A nanobody against a bacterial VOC family protein

The starting design was a 123-residue nanobody that sat against its target, a bacterial VOC family protein, using all three CDR loops and part of its framework.

Starting nanobody: ELQLVESGGGLVQAGGSLTVSCAASGFTFNILIVGWSRQAPGKERELVAMIIMGDIISYADTVEGRFTISRDNAKNTLYLQMNSLKPEDTAMYYCVAEVEIRRGKKSRNEGYWGQGTQVTVSG

Target: MLGGAQPVAFLAITDVERAKAFYGDVLGLRLISDDPFALVFDLAGVSLRLQKLREFLPHSFTSLGWQVDDATAVIVALRARGVEFERYGFIEQDADGLWTAPGGTRVAWFKDPDGNLLSLTQHAAG

Predicted complex (target, then binder):
């Protein structure tokens, strides 16, 4: 009966101070705790557990994404804080790194310091 | 090293159908984007149909509603079903892939192209 249970999200990190700076300072998430096994951030009411590993290989698909109202504004703000957005040769992205699907949904991708693939999605108005 | 080999091209009458396929071989790559590009004589390359980040499918406006991209992961094969073909669909069709290559702690994205398969639509 997990439909009513509070979920927990998990990602891996290899450097605690680097991850704190990225998720806390750059992304603006609130740090909940720092225990021997994980950093925990508040992710809009869901706990995001960043598991402390010595080493790992990140996925090449999106591990975590945010739905946003204005993707361009968020990209500009994140780039000002040092985030580099991913560019790919087989899709058409604008100068900000946004790919626009035929239905108008806009997506941009970026990575955390350990290579976890993250995204912003702005759904089409209608 | 990733290798992409297309097949199934040929001559078809306008209004007809054709399926092209792409066999992928090689190992150790993280495939980010896979799909089909085409180049008509004297024209720039056009991205036709793409599977992006494993599940998002995009079609060029010129083929939407007529072409369907699909894949069979068990056979490591990508397909493009082309229906209601028009003379302007005549082109060399290339299987394309963008992969993430890791070397130590660094990674970069690299694009791979197959040799292509010719589709010619008469009439």
């Amino acid at each position: 009966m997990l439909g009513g249970a509070q979920p927990v999200a998990f990602l891996a990190i290899t450097d605690v101070e680097r991850a704190k700076a990225f998720y806390g300072d750059v992304l603006g998430l609130r740090l909940i705790s720092d225990d021997p096994f994980a950093l925990v951030f508040d992710l809009a009411g869901v706990s995001l557990r960043l598991q402390k590993l010595r080493e790992f290989l990140p996925h090449s698909f999106t591990s975590l994404g945010w739905q946003v109202d204005d993707a361009t504004a968020v990209i500009v703000a994140l780039r000002a804080r040092g985030v580099e957005f991913e560019r790919y040769g087989f899709i058409e992205q604008d100068a900000d790194g946004l790919w626009t699907a035929p239905g108008g949904t806009r997506v941009a991708w970026f990575k955390d310091p350990d290579g976890n693939l993250l995204s912003l999605t702005q759904h089409a108005a209608g | 090293e990733l290798q992409l080999v297309e097949s199934g091209g040929g001559l078809v009458q306008a209004g007809g159908s054709l399926t092209v396929s792409c066999a992928a071989s090689g190992f150790t790559f993280n495939i980010l984007i896979v799909g089909w590009s085409r180049q008509a004589p004297g024209k720039e390359r056009e991205l036709v149909a793409m599977i992006i980040m494993g599940d998002i499918i995009s079609y060029a406006d010129t083929v939407e509603g007529r072409f369907t991209i699909s894949r069979d992961n068990a056979k490591n094969t990508l397909y493009l079903q082309m229906n209601s073909l028009k003379p302007e669909d005549t082109a060399m069709y290339y299987c394309v892939a963008e992969v993430e290559i890791r070397r130590g702690k660094k990674s970069r994205n690299e694009g791979y192209w197959g040799q292509g398969t010719q589709v010619t639509v008469s009439g």

All structures and binding outcomes here were estimated by computation, and none was measured. Numbering is sequential along each chain, not an antibody scheme.

The target's loop from Y88 to I91 lay against a largely hydrophobic nanobody surface that included I33, L47, M50, V96 and W113. CDR2 covered target W99 and W109, while CDR3 made a salt bridge to target K111. Every mutation was made in the nanobody, on the running best.

The first mutant was M53N/G111Q. In CDR2, M53 had rested on target Y88 and W109, while G111 in CDR3 only grazed target F90. The modelled interaction got stronger, and both mutations were kept. N53 hydrogen-bonded to Y88 and touched target W109 and L117, and Q111 lay against F90. Either the new bond or fuller coverage of that ring could have helped.

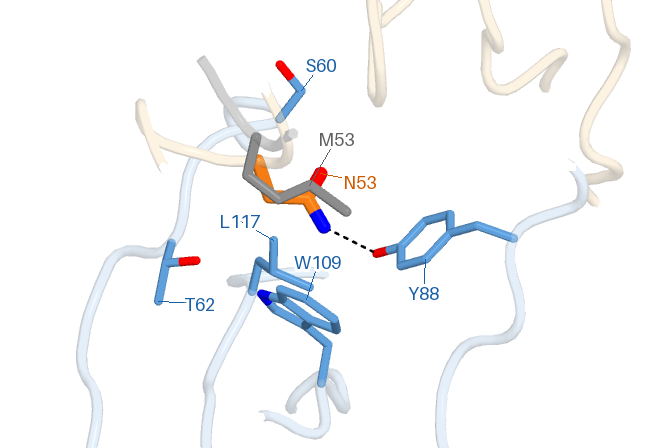
M53N near target Y88, W109 and L117, with the old side chain gray, the new one orange and target residues blue. These views use one predicted model apiece and draw its polar contacts as dashes; the discussion ignores those that don't recur across predictions.

N30D/I33M changed CDR1, where N30 touched target S60 and I33 met target Y88 and F90. Predicted affinity hardly moved, so the running best stayed. D30 only brushed the target, while M33 kept both rings and added target I91, which nanobody M50 lost. One hydrophobic contact may simply have replaced another.

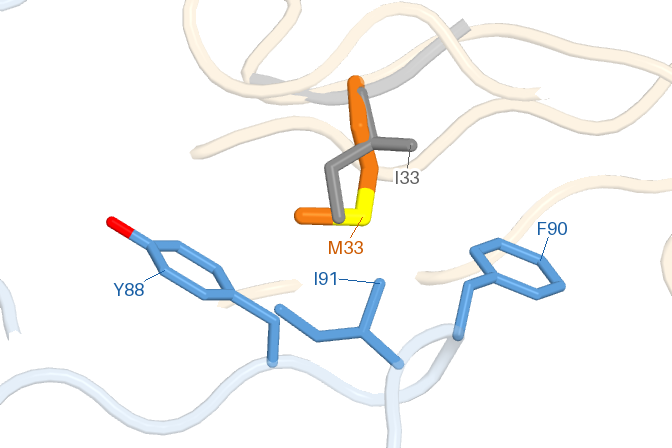
I33M beside target Y88, F90 and I91.

I33V/S58R altered the same isoleucine along with S58, a CDR2 residue lying against target W99. This mutant was less likely to bind, by the model, and was dropped. R58 reached target P102 as well as W99, but both V33 and nanobody M50 lost target F90. Valine may have been too short, though the new charge could also have mattered.

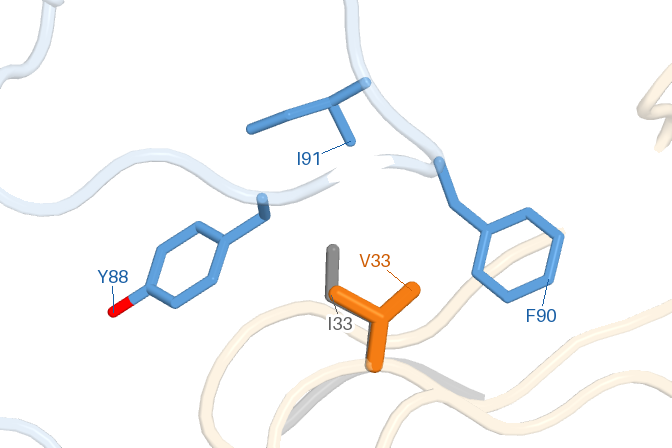
I33V with target Y88, F90 and I91.

In I33R/G54A, the isoleucine on target Y88 and F90 changed together with a CDR2 glycine that skimmed target F61. Predicted affinity was far lower. The model could not place this nanobody reliably, leaving no contacts to interpret. A charge among hydrophobic rings is a plausible cause, as is the loss of glycine's flexibility.

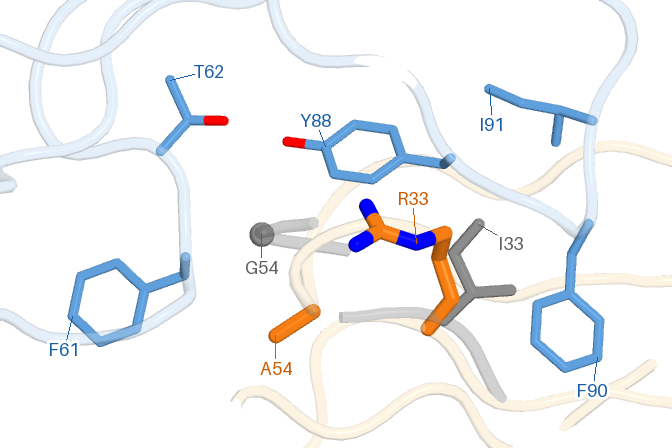
I33R/G54A near target F61, Y88 and F90.

Next came M50F/S58F/E98W. In CDR2, M50 touched target F90 and I91, and S58 touched W99. In CDR3, E98 lay against target Y88 and F90 and hydrogen-bonded to the backbone of G89 and F90. The modelled interaction got much weaker, and no dependable arrangement emerged. Three added aromatic side chains may have overcrowded the interface.

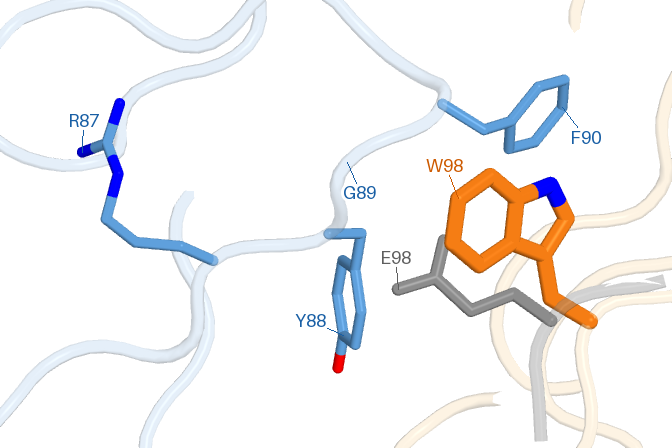
E98W beside target Y88, G89 and F90.

M50D/S58E put acids in place of the methionine on target F90 and I91 and the serine on target W99. Predicted affinity fell, and neither was kept. E58 hydrogen-bonded to W99, but D50 scarcely reached the target, and nanobody L47 lost F90. Partly burying a charge beside hydrophobic residues was probably costly.

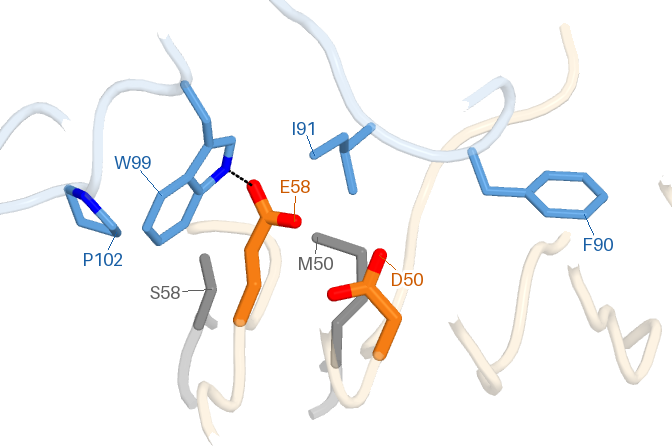
M50D/S58E with target F90, I91 and W99.

E100W/N109I changed two polar CDR3 residues: E100 formed the salt bridge to target K111, and N109 hydrogen-bonded to the backbone of target R87. By the model, binding became less likely. W100 found no lasting contact, and I109 only grazed R87. The hydrophobic replacements apparently offered little in return for the polar links they removed.

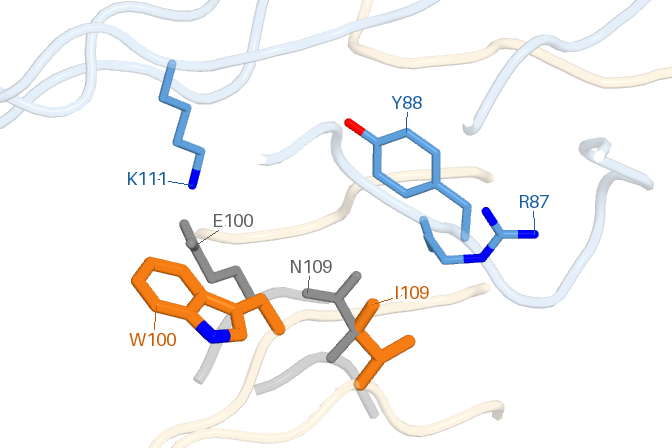
E100W/N109I near target R87, Y88 and K111.

E98Y/Y112E replaced the glutamate bonded to the backbone of target G89 and F90, plus a CDR3 tyrosine at the edge of F90. The modelled interaction weakened, leaving the running best unchanged. Y98 lay along the target loop without those hydrogen bonds, E112 made no stable contact, and several CDR2 contacts disappeared. A bulky ring at 98 may have disturbed the fit.

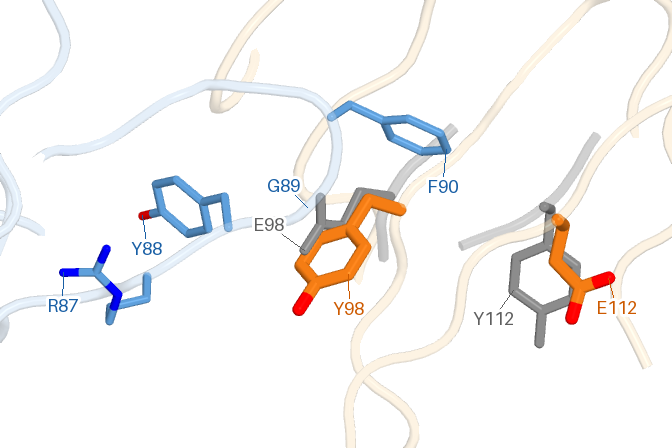
E98Y/Y112E beside target Y88, G89 and F90.

D55E/I56Y changed neighbours in CDR2. D55 had no consistent partner, while I56 rested on target W99, V107 and W109. Predicted affinity rose, making this the running best. E55 touched target F61 and hydrogen-bonded to W109 and to both the side chain and backbone of T62. Y56 kept the isoleucine's partners. Glutamate's reach and tyrosine's broad face could each have contributed.

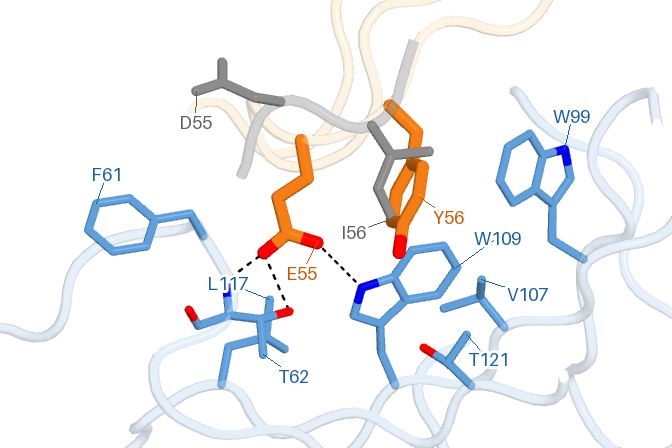
D55E/I56Y with target F61, T62, W99, V107 and W109.

In M50Y/I52F/Q111L, all three old residues met the target's loop: M50 at F90 and I91, Q111 at F90, and I52 at I91, as well as the strand residues W99 and W109. The model rated this mutant far less likely to bind and gave no trustworthy placement. Larger rings at 50 and 52 may not have fitted an already filled space.

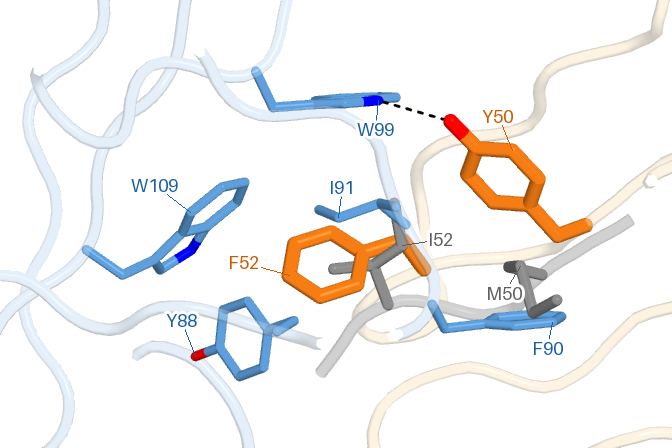
M50Y/I52F near target F90, I91, W99 and W109.

S58T/R102T exchanged the serine on target W99 and a CDR3 arginine on target P58. The modelled interaction was about as strong as before, and the pair was not adopted. T58 added target P102, while T102 in the nanobody had no persistent contact. The effects may have been small or may have cancelled.

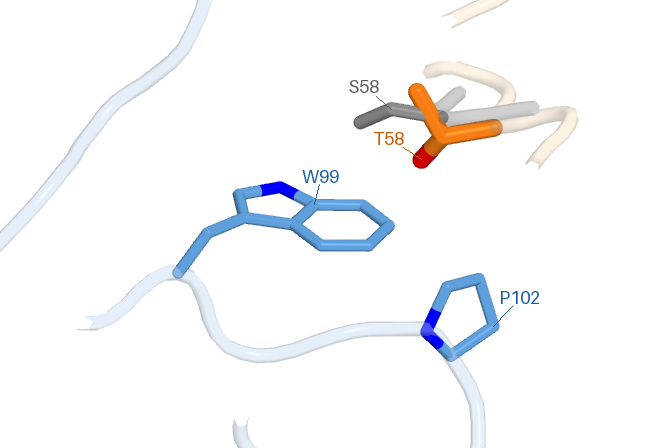
S58T beside target W99 and P102.

Then came L32P/S58V/E98S. L32 in CDR1 touched target Y88, S58 touched W99, and E98 met Y88 and F90 while bonding to the G89 backbone. Binding became more likely, by the model, and all three were carried forward. P32 stayed on Y88, V58 spanned target W99 and P102, and S98 kept both rings while hydrogen-bonding to the Y88 backbone. A better fit at 98, added hydrophobic contact or a stiffer CDR1 could explain the gain.

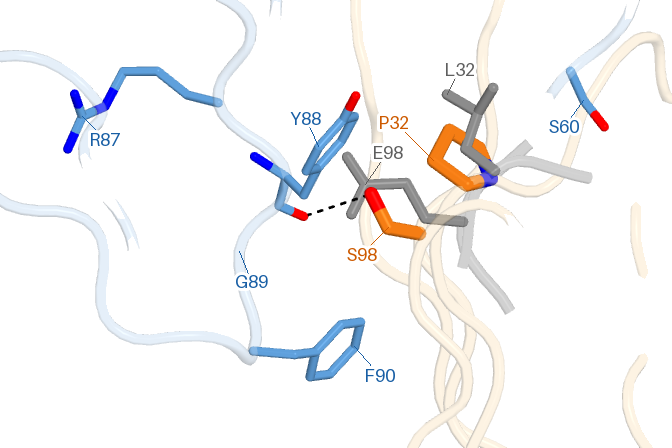
L32P/E98S with target Y88, G89 and F90.

N30T/M50I replaced the asparagine on target S60 and the methionine on target F90 and I91. Predicted affinity was essentially level, so the running best stood. T30 still met S60, but I50 only brushed I91. The methionine's contacts therefore seemed dispensable when its replacement was aliphatic and similar in size.

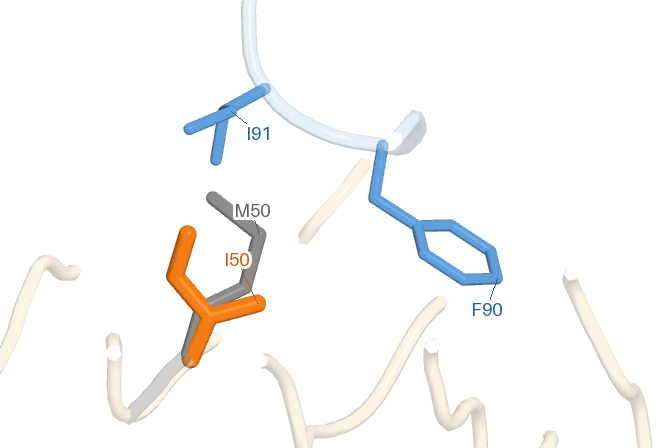
M50I near target F90 and I91.

Y56F/E100D altered the tyrosine over target W99, V107 and W109 and the glutamate paired with target K111. There was little change in the modelled interaction, and neither was retained. F56 kept the same partners and D100 kept the salt bridge, suggesting that the ring and the charge mattered more than the hydroxyl or the acid's length.

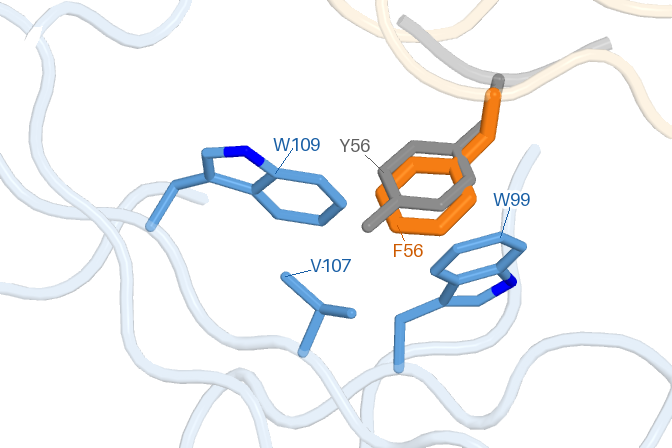
Y56F beside target W99, V107 and W109.

E55D/R102K shortened the glutamate bonded to target T62 and the arginine on target P58. This mutant was about as likely to bind, by the model, and was set aside. D55 held the T62 side chain but lost its backbone, and K102 came away from P58. Neither lost contact appeared essential.

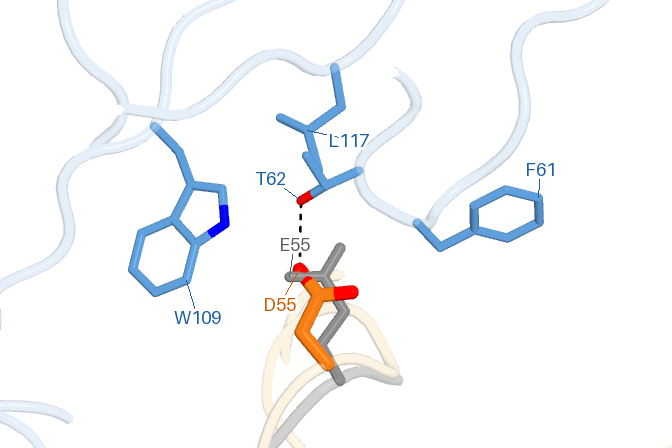
E55D with target F61, T62 and W109.

I52L/S98E changed the isoleucine among target I91, W99 and W109, and the serine bonded to the backbone of target Y88. Predicted affinity was lower. L52 added Y88 and E98 regained its original backbone bonds, but nanobody I33, M50 and N53 each lost a contact with the target loop. Either mutation could have shifted the surrounding fit.

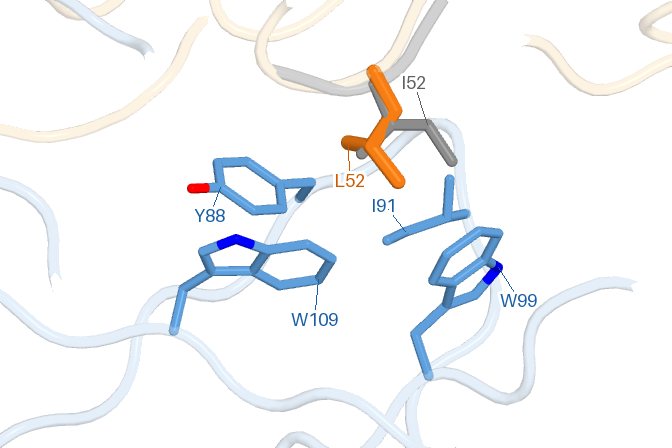
I52L near target Y88, I91, W99 and W109.

In N53L/Y56K/K105W, N53 had hydrogen-bonded to target Y88, Y56 had covered target W99, V107 and W109, and K105 in CDR3 had no regular partner. The modelled interaction got weaker. L53 kept its neighbours without the hydrogen bond, K56 retained only W99, and W105 stayed unengaged. Losing that bond or the hydrophobic cover at 56 was the likely cost.

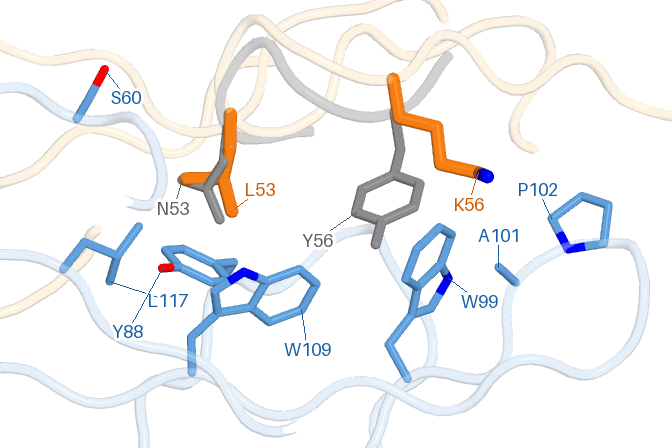
N53L/Y56K with target Y88, W99, W109 and L117.

The best design overall carried L32P/M53N/D55E/I56Y/S58V/E98S/G111Q. Its predicted affinity was far higher than that of the start, and its interface was modelled with confidence.

Final nanobody: ELQLVESGGGLVQAGGSLTVSCAASGFTFNIPIVGWSRQAPGKERELVAMIINGEYIVYADTVEGRFTISRDNAKNTLYLQMNSLKPEDTAMYYCVASVEIRRGKKSRNEQYWGQGTQVTVSG

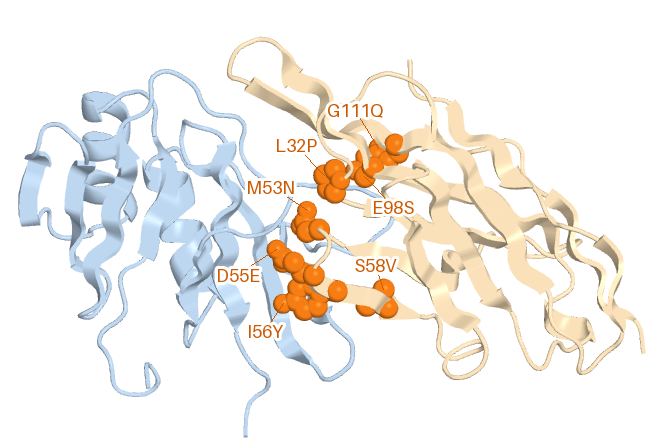
The whole final complex, with the target pale blue, the nanobody pale orange and side chains that differ from the start as orange spheres.

For this target, the predictions favored a binder that enclosed the loop from Y88 to I91 and covered the neighbouring W99, V107 and W109. On the nanobody, that meant medium-sized aliphatic side chains at 33 and 50, isoleucine at 52, an aromatic ring at 56 and a small uncharged residue such as valine at 58. Polar anchors completed the fit: N53, S98 and Q111 bonding to target Y88, an acid at 55 for target T62, and another at 100 for target K111. Nanobody positions 30 and 102 seemed tolerant.

The predictions disfavored mutants with aromatic bulk at 50, 52 or 98, charge at 33, 50, 56 or 58, or hydrophobic replacements for the polar anchors. Because mutations always came in groups, these preferences are inferences from combinations.